# A nanobody against the aromatic face of a LiaF-like domain

A loop phenylalanine stood out on the target, a cell wall-active antibiotics response LiaF-like C-terminal domain-containing protein from Vallitalea: the starting nanobody surrounded it with framework, CDR2 and CDR3 side chains. Nothing was assayed, and all structures and effects on binding were computed.

Target sequence: MKKKRLLVLGAAIGGGAYYAYKKIQKMTDTFSKVVMFNSEDIKYEQDQEMEDAAVVFGNLDIDLTDIEIEDGATIKVLALFSNLTIKVPQEWKIVAEGNNKASNIEIDTSEEDEENKDITLNIEYDVRFSNINISNE

Starting nanobody: QVQLQESGGGLVQAGGSLRLSCAASGFTFYILAMGWYRQAPGKEREFVAAIYSVGGTIYADSVKGRFTISRDNAKNTVYLQMNSLKPEDTAVYYCAAFTFENGRFVRYWGQGTQVTVSS

In silico complex, binder last:
Amino acid sequence: MKKKRLLVLGAAIGGGAYYAYKKIQKMTDTFSKVVMFNSEDIKYEQDQEMEDAAVVFGNLDIDLTDIEIEDGATIKVLALFSNLTIKVPQEWKIVAEGNNKASNIEIDTSEEDEENKDITLNIEYDVRFSNINISNE
Amino acid sequence: QVQLQESGGGLVQAGGSLRLSCAASGFTFYILAMGWYRQAPGKEREFVAAIYSVGGTIYADSVKGRFTISRDNAKNTVYLQMNSLKPEDTAVYYCAAFTFENGRFVRYWGQGTQVTVSS
């Protein structure tokens, strides 16, 4: 492990930490659900409405397997220095798009005939220094 | 081996002060932030305060104005100055450190230090 390599990595991650600090100052205007320095599990029931969600320095698990949505519904998510998991029904087509910086994004949804799925969920993400997993398992 | 070593807990009368310390050692990844959580008997662990490695602090509403978090980056040590203590501040206080390792956010815990505020 070389000191020079550690310093370069530290500076990049340090810039990310400063970005997270500045972003926290403005999050309550943008996201209905904000998880900071915490771990939360959110399971939506059939009659509930999805909330746009942000997680910063935390863990957030969102379970959408029992919620009813309209075709083309959108959930906006932000993750900074966090782990985010979104579990979705196998019956939905998932369209996930957004911004990624230094993050691991895994979309593990069914690859069966997507053209026959009646419901599309759009996931708009902004993830930085985070791990996000979107799955129907 | 990663370690977070807390100190400074104890028994204090209401209105008094304590200063907690937490030293981090054994980390091979950059520490993004350090902070304090607390857990009162029968309650869930709750966030108290955090300080980012690049500056900036954040506090739970219940401690704003009474608690101050600070750091000594040369020692990888974070401090929590607790003033105007109330019996409801009684809890085990846990130090935390935050890293981003191999594509994942990782939070490390200390073993905790007891703070007891008597009326």
């Amino acid at each position: 492990m070389k000191k020079k390599r550690l310093l370069v990595l530290g500076a990049a991650i340090g810039g990310g930490a400063y970005y997270a600090y500045k972003k926290i100052q403005k999050m309550t205007d943008t996201f209905s659900k904000v998880v900071m320095f915490n771990s939360e599990d959110i399971k939506y029931e059939q009659d509930q409405e999805m909330e746009d969600a942000a997680v910063v320095f935390g863990n957030l698990d969102i379970d959408l397997t029992d919620i009813e949505i309209e075709d083309g519904a959108t959930i906006k998510v932000l993750a900074l220095f966090s782990n985010l998991t979104i579990k979705v029904p196998q019956e939905w087509k998932i369209v996930a798009e957004g911004n990624n910086k230094a993050s691991n994004i895994e979309i593990d949804t069914s690859e069966e005939d997507e053209e026959n799925k009646d419901i599309t969920l759009n996931i708009e993400y902004d993830v930085r220094f985070s791990n996000i997993n979107i799955s129907n398992e | 081996q990663v370690q977070l070593q807390e100190s400074g807990g104890g028994l204090v009368q209401a209105g008094g002060s304590l200063r907690l310390s937490c030293a981090a050692s054994g980390f091979t990844f950059y520490i993004l932030a350090m902070g304090w959580y607390r857990q009162a008997p029968g309650k869930e662990r709750e966030f108290v305060a955090a300080i980012y490695s690049v500056g900036g602090t954040i506090y739970a509403d219940s401690v704003k104005g009474r608690f101050t978090i600070s750091r000594d980056n040369a020692k990888n040590t974070v401090y929590l100055q607790m003033n105007s203590l109330k019996p409801e501040d009684t809890a085990v206080y846990y130090c935390a450190a935050f890293t981003f390792e191999n594509g994942r956010f990782v939070r490390y815990w200390g073993q905790g230090t007891q703070v007891t505020v008597s009326s």

Numbered sequentially along each chain, with no antibody scheme, that residue was target Phe37. Phe57, Phe81 and Phe129 extended the target's aromatic surface, and a helix contributed Tyr21 and Ile24.

## The binder's cradle around target Phe37 and Phe57

The first mutant changed binder phenylalanine 98 to isoleucine and arginine 107 to glycine, both in CDR3. Phe98 had rested against target Phe37 and Phe57, while Arg107 hydrogen-bonded to Ser39 and the Phe37 backbone. Predicted affinity fell. No reliable pose emerged, and either edit could have been responsible.

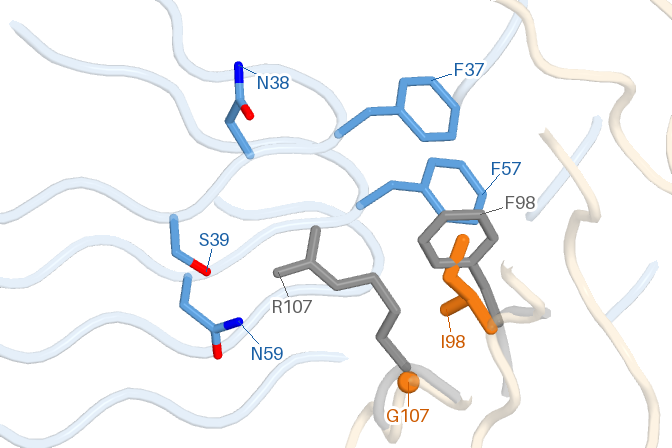
Phenylalanine 98 to isoleucine and arginine 107 to glycine, overlaid on the earlier pose, with old side chains gray, new ones orange and target residues, including Phe37, Ser39 and Phe57, blue. Throughout, dashed lines are the polar contacts of just the one model drawn; the description keeps to bonds found in a majority of the models.

Next came leucine 32 to arginine in CDR1, with phenylalanine 98 to leucine and arginine 104 to tyrosine in CDR3. Leu32 had touched target Ile13, Phe57 and Phe81, sharing Phe57 with Phe98, and Arg104 had met target Asn131. This mutant was predicted to bind far worse and could not be placed confidently. A charge facing hydrophobic residues may have contributed.

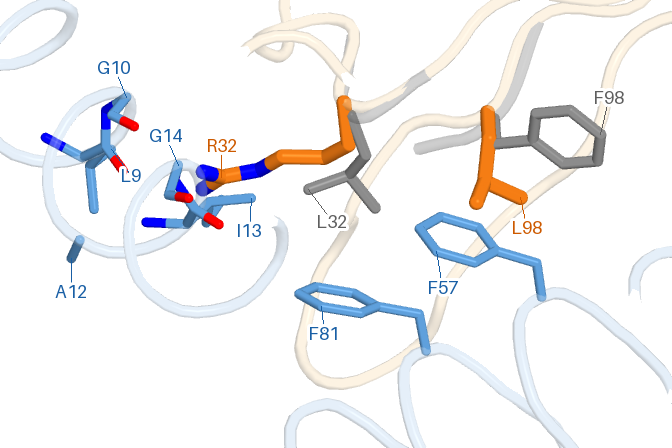
Phenylalanine 98 to leucine and leucine 32 to arginine, overlaid near target Ile13, Phe57 and Phe81.

Another mutant combined tyrosine 30 to arginine, tyrosine 52 to asparagine and arginine 107 to lysine. Besides Arg107's hydrogen bonds, this involved CDR1 Tyr30 against target Gly10, Ile13 and Gly14, and CDR2 Tyr52 against target Tyr21, Phe37 and Phe57. It underperformed in silico, with no dependable structure to explain why.

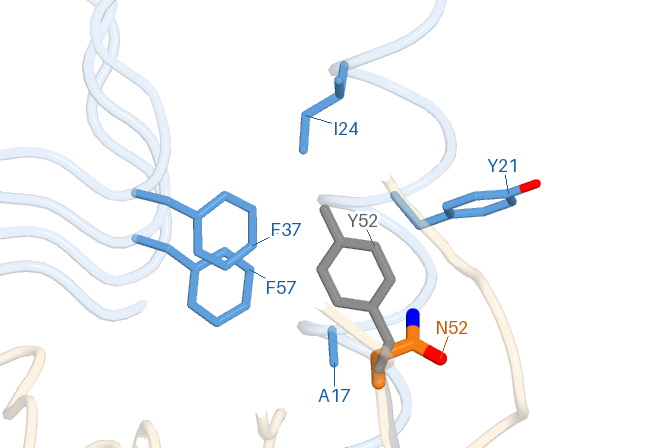
Tyrosine 52 to asparagine, overlaid near target Tyr21, Phe37 and Phe57.

Arginine 107 to lysine was then paired with valine 54 to phenylalanine, at a CDR2 position touching target Gly14 and Tyr18. Predicted affinity was essentially unchanged, so the start remained the running best. Phe54 reached target Ala17, Tyr18 and Tyr21, while Lys107 only grazed Ser39. Either the arginine's hydrogen bonds mattered little or the new ring compensated.

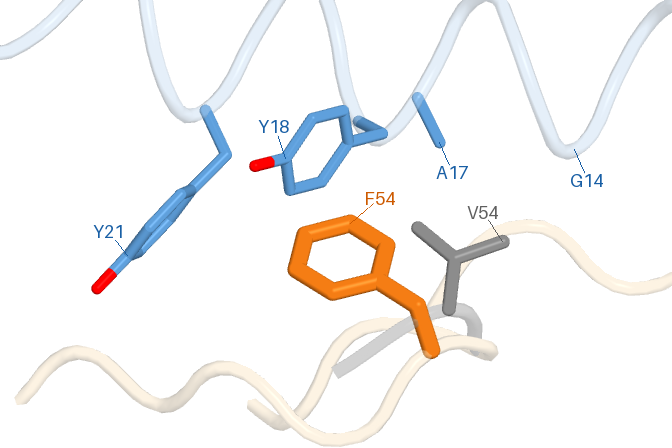
Valine 54 to phenylalanine beside target Ala17, Tyr18 and Tyr21.

Phenylalanine 98 to isoleucine, made alone, removed the ring lying against target Phe37 and Phe57. The modelled interaction became much weaker, with no trustworthy pose. A branched aliphatic group probably could not reproduce the aromatic packing. Why the loss had been smaller alongside Gly107 was unclear.

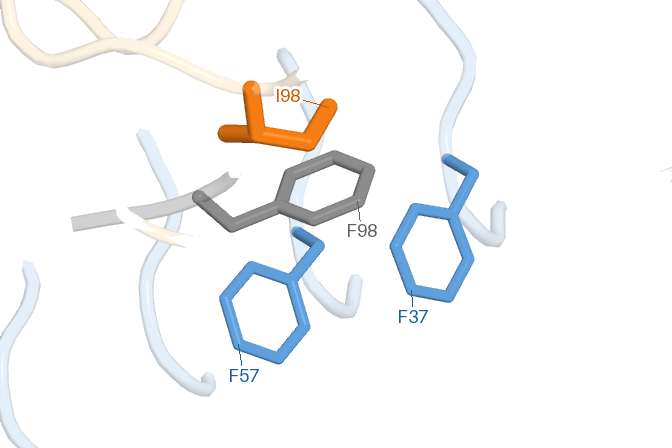
Phenylalanine 98 to isoleucine beside target Phe37 and Phe57.

Glycine 56 to alanine, phenylalanine 98 to serine and phenylalanine 105 to histidine followed together. Gly56 had brushed target Tyr21; Phe105 had joined Phe98 on target Phe57, covered Gly58, Phe81 and Ser82, and made a backbone hydrogen bond to Asn83. Predicted affinity fell sharply. The pose was uncertain, though losing Phe98 might alone have sufficed.

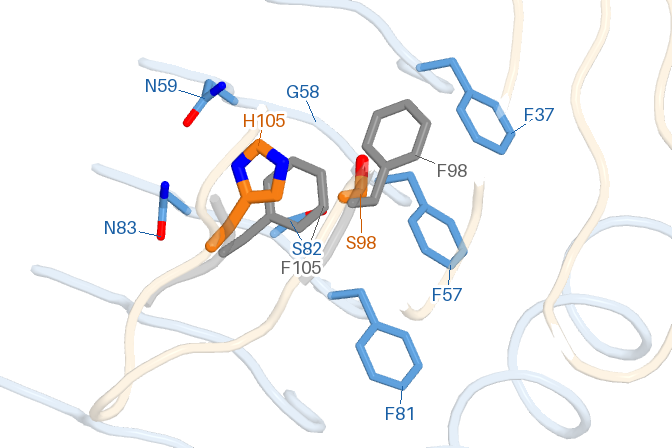
Phenylalanine 105 to histidine and phenylalanine 98 to serine, overlaid near target Phe37, Phe57 and Phe81.

The next mutant took tyrosine 30 to phenylalanine, isoleucine 58 to valine and phenylalanine 98 to valine. Tyr30 had sat by target Ile13, and Ile58 had touched Ile24 and, like Phe98, target Phe37. It underperformed badly in silico and gave no credible pose. With the other edits conservative, suspicion again fell on position 98.

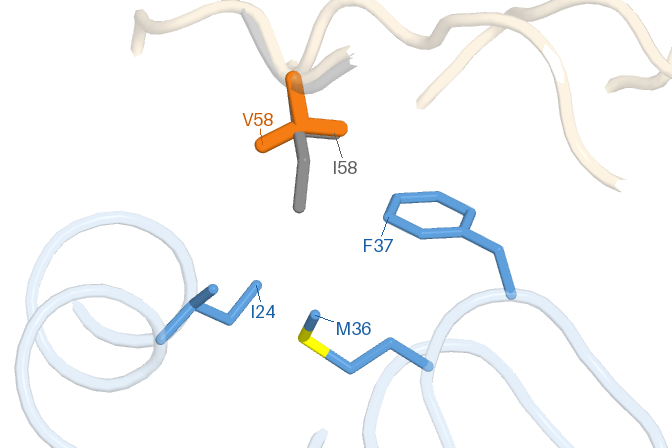
Isoleucine 58 to valine, overlaid near target Ile24, Met36 and Phe37.

## CDR2 at the target helix, CDR3 at target Phe81

Still on the starting design, glycine 55 to tryptophan altered a CDR2 position with no consistent target contact. It was predicted to bind better and became the running best. Trp55 only skimmed target Tyr18 and Tyr21; binder Ala33 gained target Phe37, while Phe98 lost Phe57. These contacts did not clearly explain the gain.

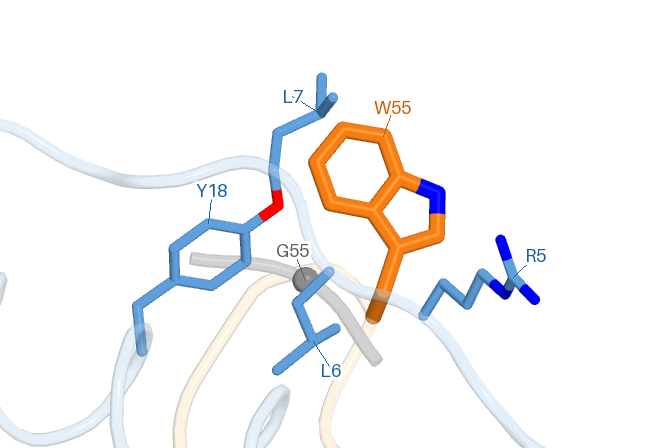
Glycine 55 to tryptophan with target Arg5, Leu6, Leu7 and Tyr18.

Onto that design went tyrosine 52 to valine, tryptophan 55 to valine and phenylalanine 105 to proline. Tyr52 had spanned target Tyr21, Phe37 and Phe57, Trp55 had skimmed the helix, and Phe105 had covered the patch around target Phe81. The modelled interaction strengthened, and all three edits were carried forward. Val52 met target Ala17 and Phe57, Val55 had no lasting partner, Pro105 kept target Phe81 and Ser82, and Phe98 regained Phe57. Proline may have stiffened CDR3 usefully, but this mutant could not assign credit.

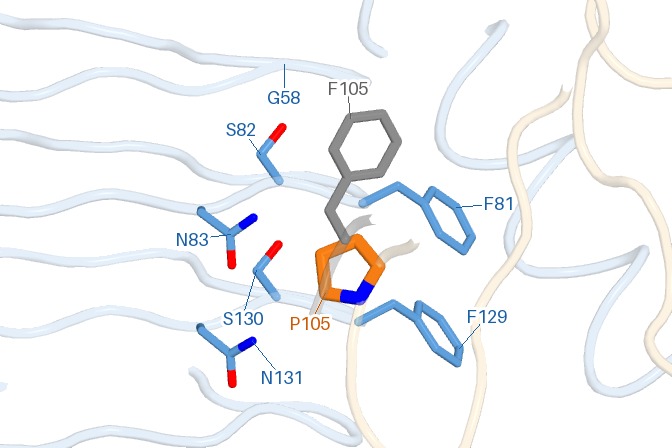
Phenylalanine 105 to proline beside target Phe81, Ser82 and Asn83.

Valine 55 to tryptophan then restored the large ring at that unengaged position. Predicted affinity held level, and valine stayed. Trp55 lay against target Tyr21 and hydrogen-bonded to the Ala17 backbone, but binder Val52 lost Ala17 and Ile58 lost Ile24. Perhaps replacing the flexible glycine mattered more than the replacement's size.

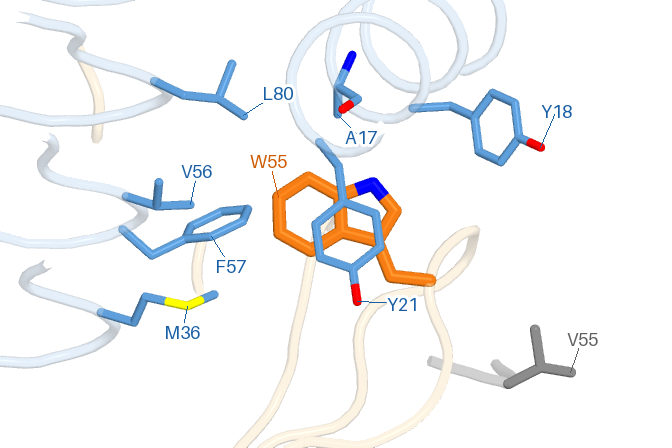
Valine 55 to tryptophan near target Ala17, Tyr18 and Tyr21, with the old binder overlaid on the new pose.

## The flanks at target Phe129 and Tyr21

Phenylalanine 100 to tyrosine added a hydroxyl to a CDR3 ring lying on target Phe81 and Phe129. The mutant performed comparably in silico and was not kept. Tyr100 preserved that packing and hydrogen-bonded to the target's Ala102 backbone, possibly just repaying the cost of taking the hydroxyl out of water.

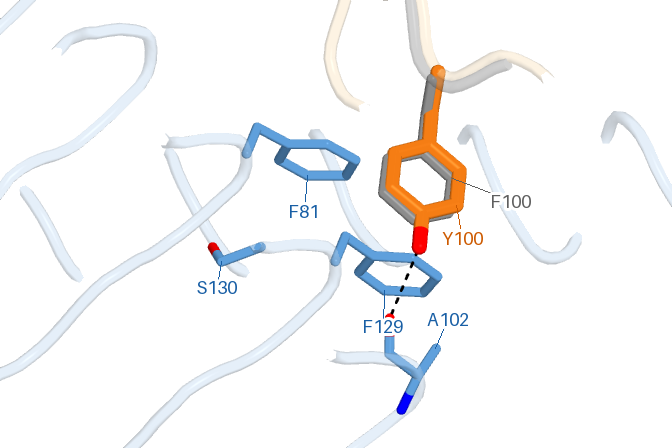
Phenylalanine 100 to tyrosine beside target Phe81, Ala102 and Phe129.

Valine 52 to tyrosine enlarged the side chain facing target Ala17 and Phe57. The modelled interaction was about as strong, leaving the running best in place. Tyr52 reached target Tyr21, Ile24 and Phe37, while binder Ile58 moved from Ile24 to Met36, apparently an even trade.

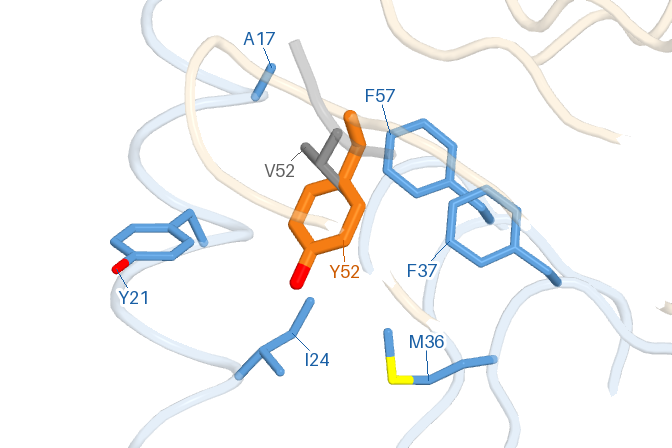
Valine 52 to tyrosine beside target Tyr21, Ile24 and Phe37.

Phenylalanine 100 to isoleucine replaced the ring on target Phe81 and Phe129 with a branched chain. It was predicted to bind worse. Ile100 touched the same partners, so the difference presumably lay in how well a flat ring, whether phenylalanine or tyrosine, fitted against them.

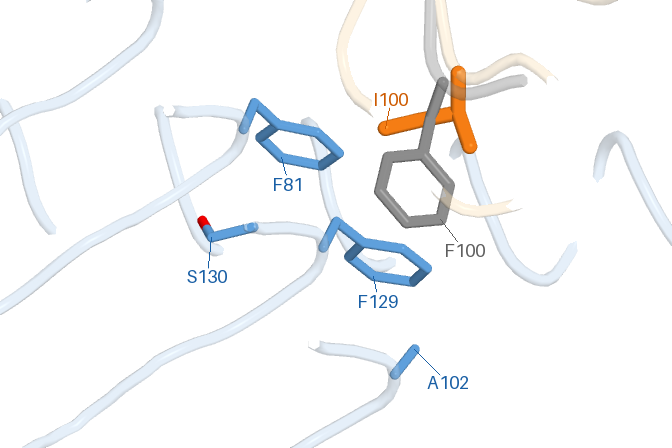
Phenylalanine 100 to isoleucine beside target Phe81 and Phe129.

## The polar rim at target Asn131 and the aromatic centre

Arginine 104 to serine came with proline 105 to phenylalanine. Arg104 had been only lightly touching target Asn131, and Pro105 had rested on Phe81 and Ser82. Predicted affinity fell. Ser104 grazed target Asn83 and Asn131, and Phe105 recovered its original contacts, but binder Leu32 and Phe98 both lost target Phe57. The bulky ring may have competed with them, although the serine could not be excluded.

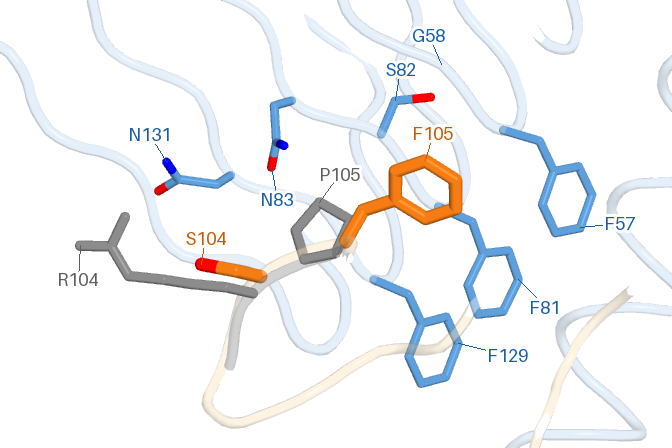
Proline 105 to phenylalanine and arginine 104 to serine near target Phe57, Phe81 and Asn131.

Valine 52 to tyrosine was then combined with arginine 104 to asparagine, replacing the valine on target Ala17 and Phe57 and the arginine skirting Asn131. This mutant outperformed the running best in silico and replaced it. Tyr52 again met target Tyr21, Ile24 and Phe37, and Asn104 hydrogen-bonded to Asn131. Since Tyr52 alone had been neutral, the short amide probably supplied the gain, at least in this background.

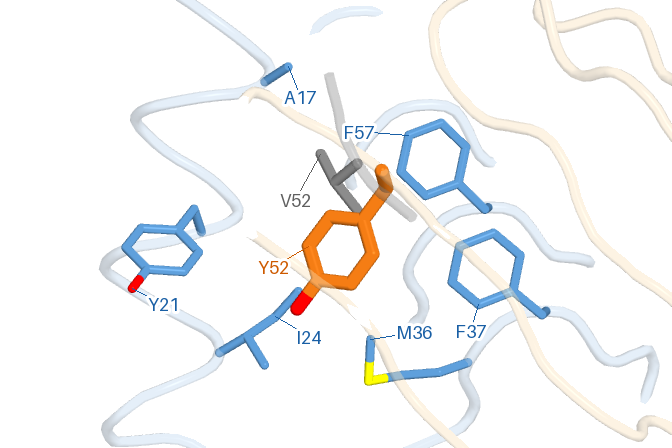
Valine 52 to tyrosine among target Tyr21, Ile24, Met36 and Phe37.

From there, a mutant changed valine 55 to glycine, phenylalanine 98 to glutamine and proline 105 to methionine. Val55 now touched target Tyr21, Phe98 lay on Phe37 and Phe57, and Pro105 on Phe81 and Ser82. The modelled interaction weakened greatly, and no pose was convincing. This matched the other mutants lacking Phe98, though all three edits could have contributed.

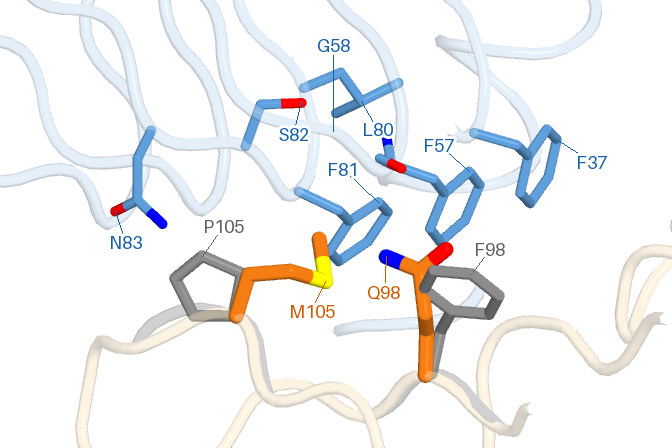
Proline 105 to methionine and phenylalanine 98 to glutamine, overlaid near target Phe37, Phe57 and Phe81.

## The whole interface

The best design overall carried Val55, Asn104 and Pro105, with position 52 back at its starting tyrosine. It was predicted to bind far better than the start, through an interface modelled with moderate confidence.

Final nanobody: QVQLQESGGGLVQAGGSLRLSCAASGFTFYILAMGWYRQAPGKEREFVAAIYSVVGTIYADSVKGRFTISRDNAKNTVYLQMNSLKPEDTAVYYCAAFTFENGNPVRYWGQGTQVTVSS

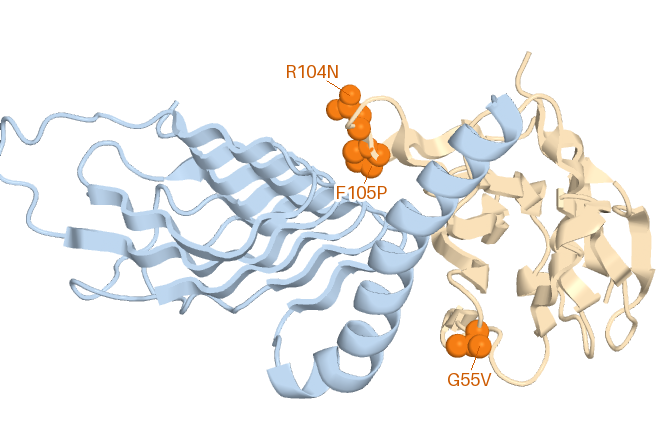
The final complex, with the target pale blue, the binder pale orange and side chains differing from the start as orange spheres.

The predictions favored a hydrophobic cradle for target Phe37 and Phe57, built from binder Leu32, Ala33, Tyr37, Phe47, Ala50, Ile58 and, on the clearest evidence, Phe98. They preferred an aromatic ring at binder position 100 against target Phe81 and Phe129, asparagine at 104 facing target Asn131, and probably proline at 105. CDR2 was more permissive, accepting valine or tyrosine at 52 and valine or tryptophan at 55, where glycine appeared poorer. The edits to avoid were those removing the ring at 98 or 100, and an added contact or hydrogen bond did not by itself guarantee higher predicted affinity.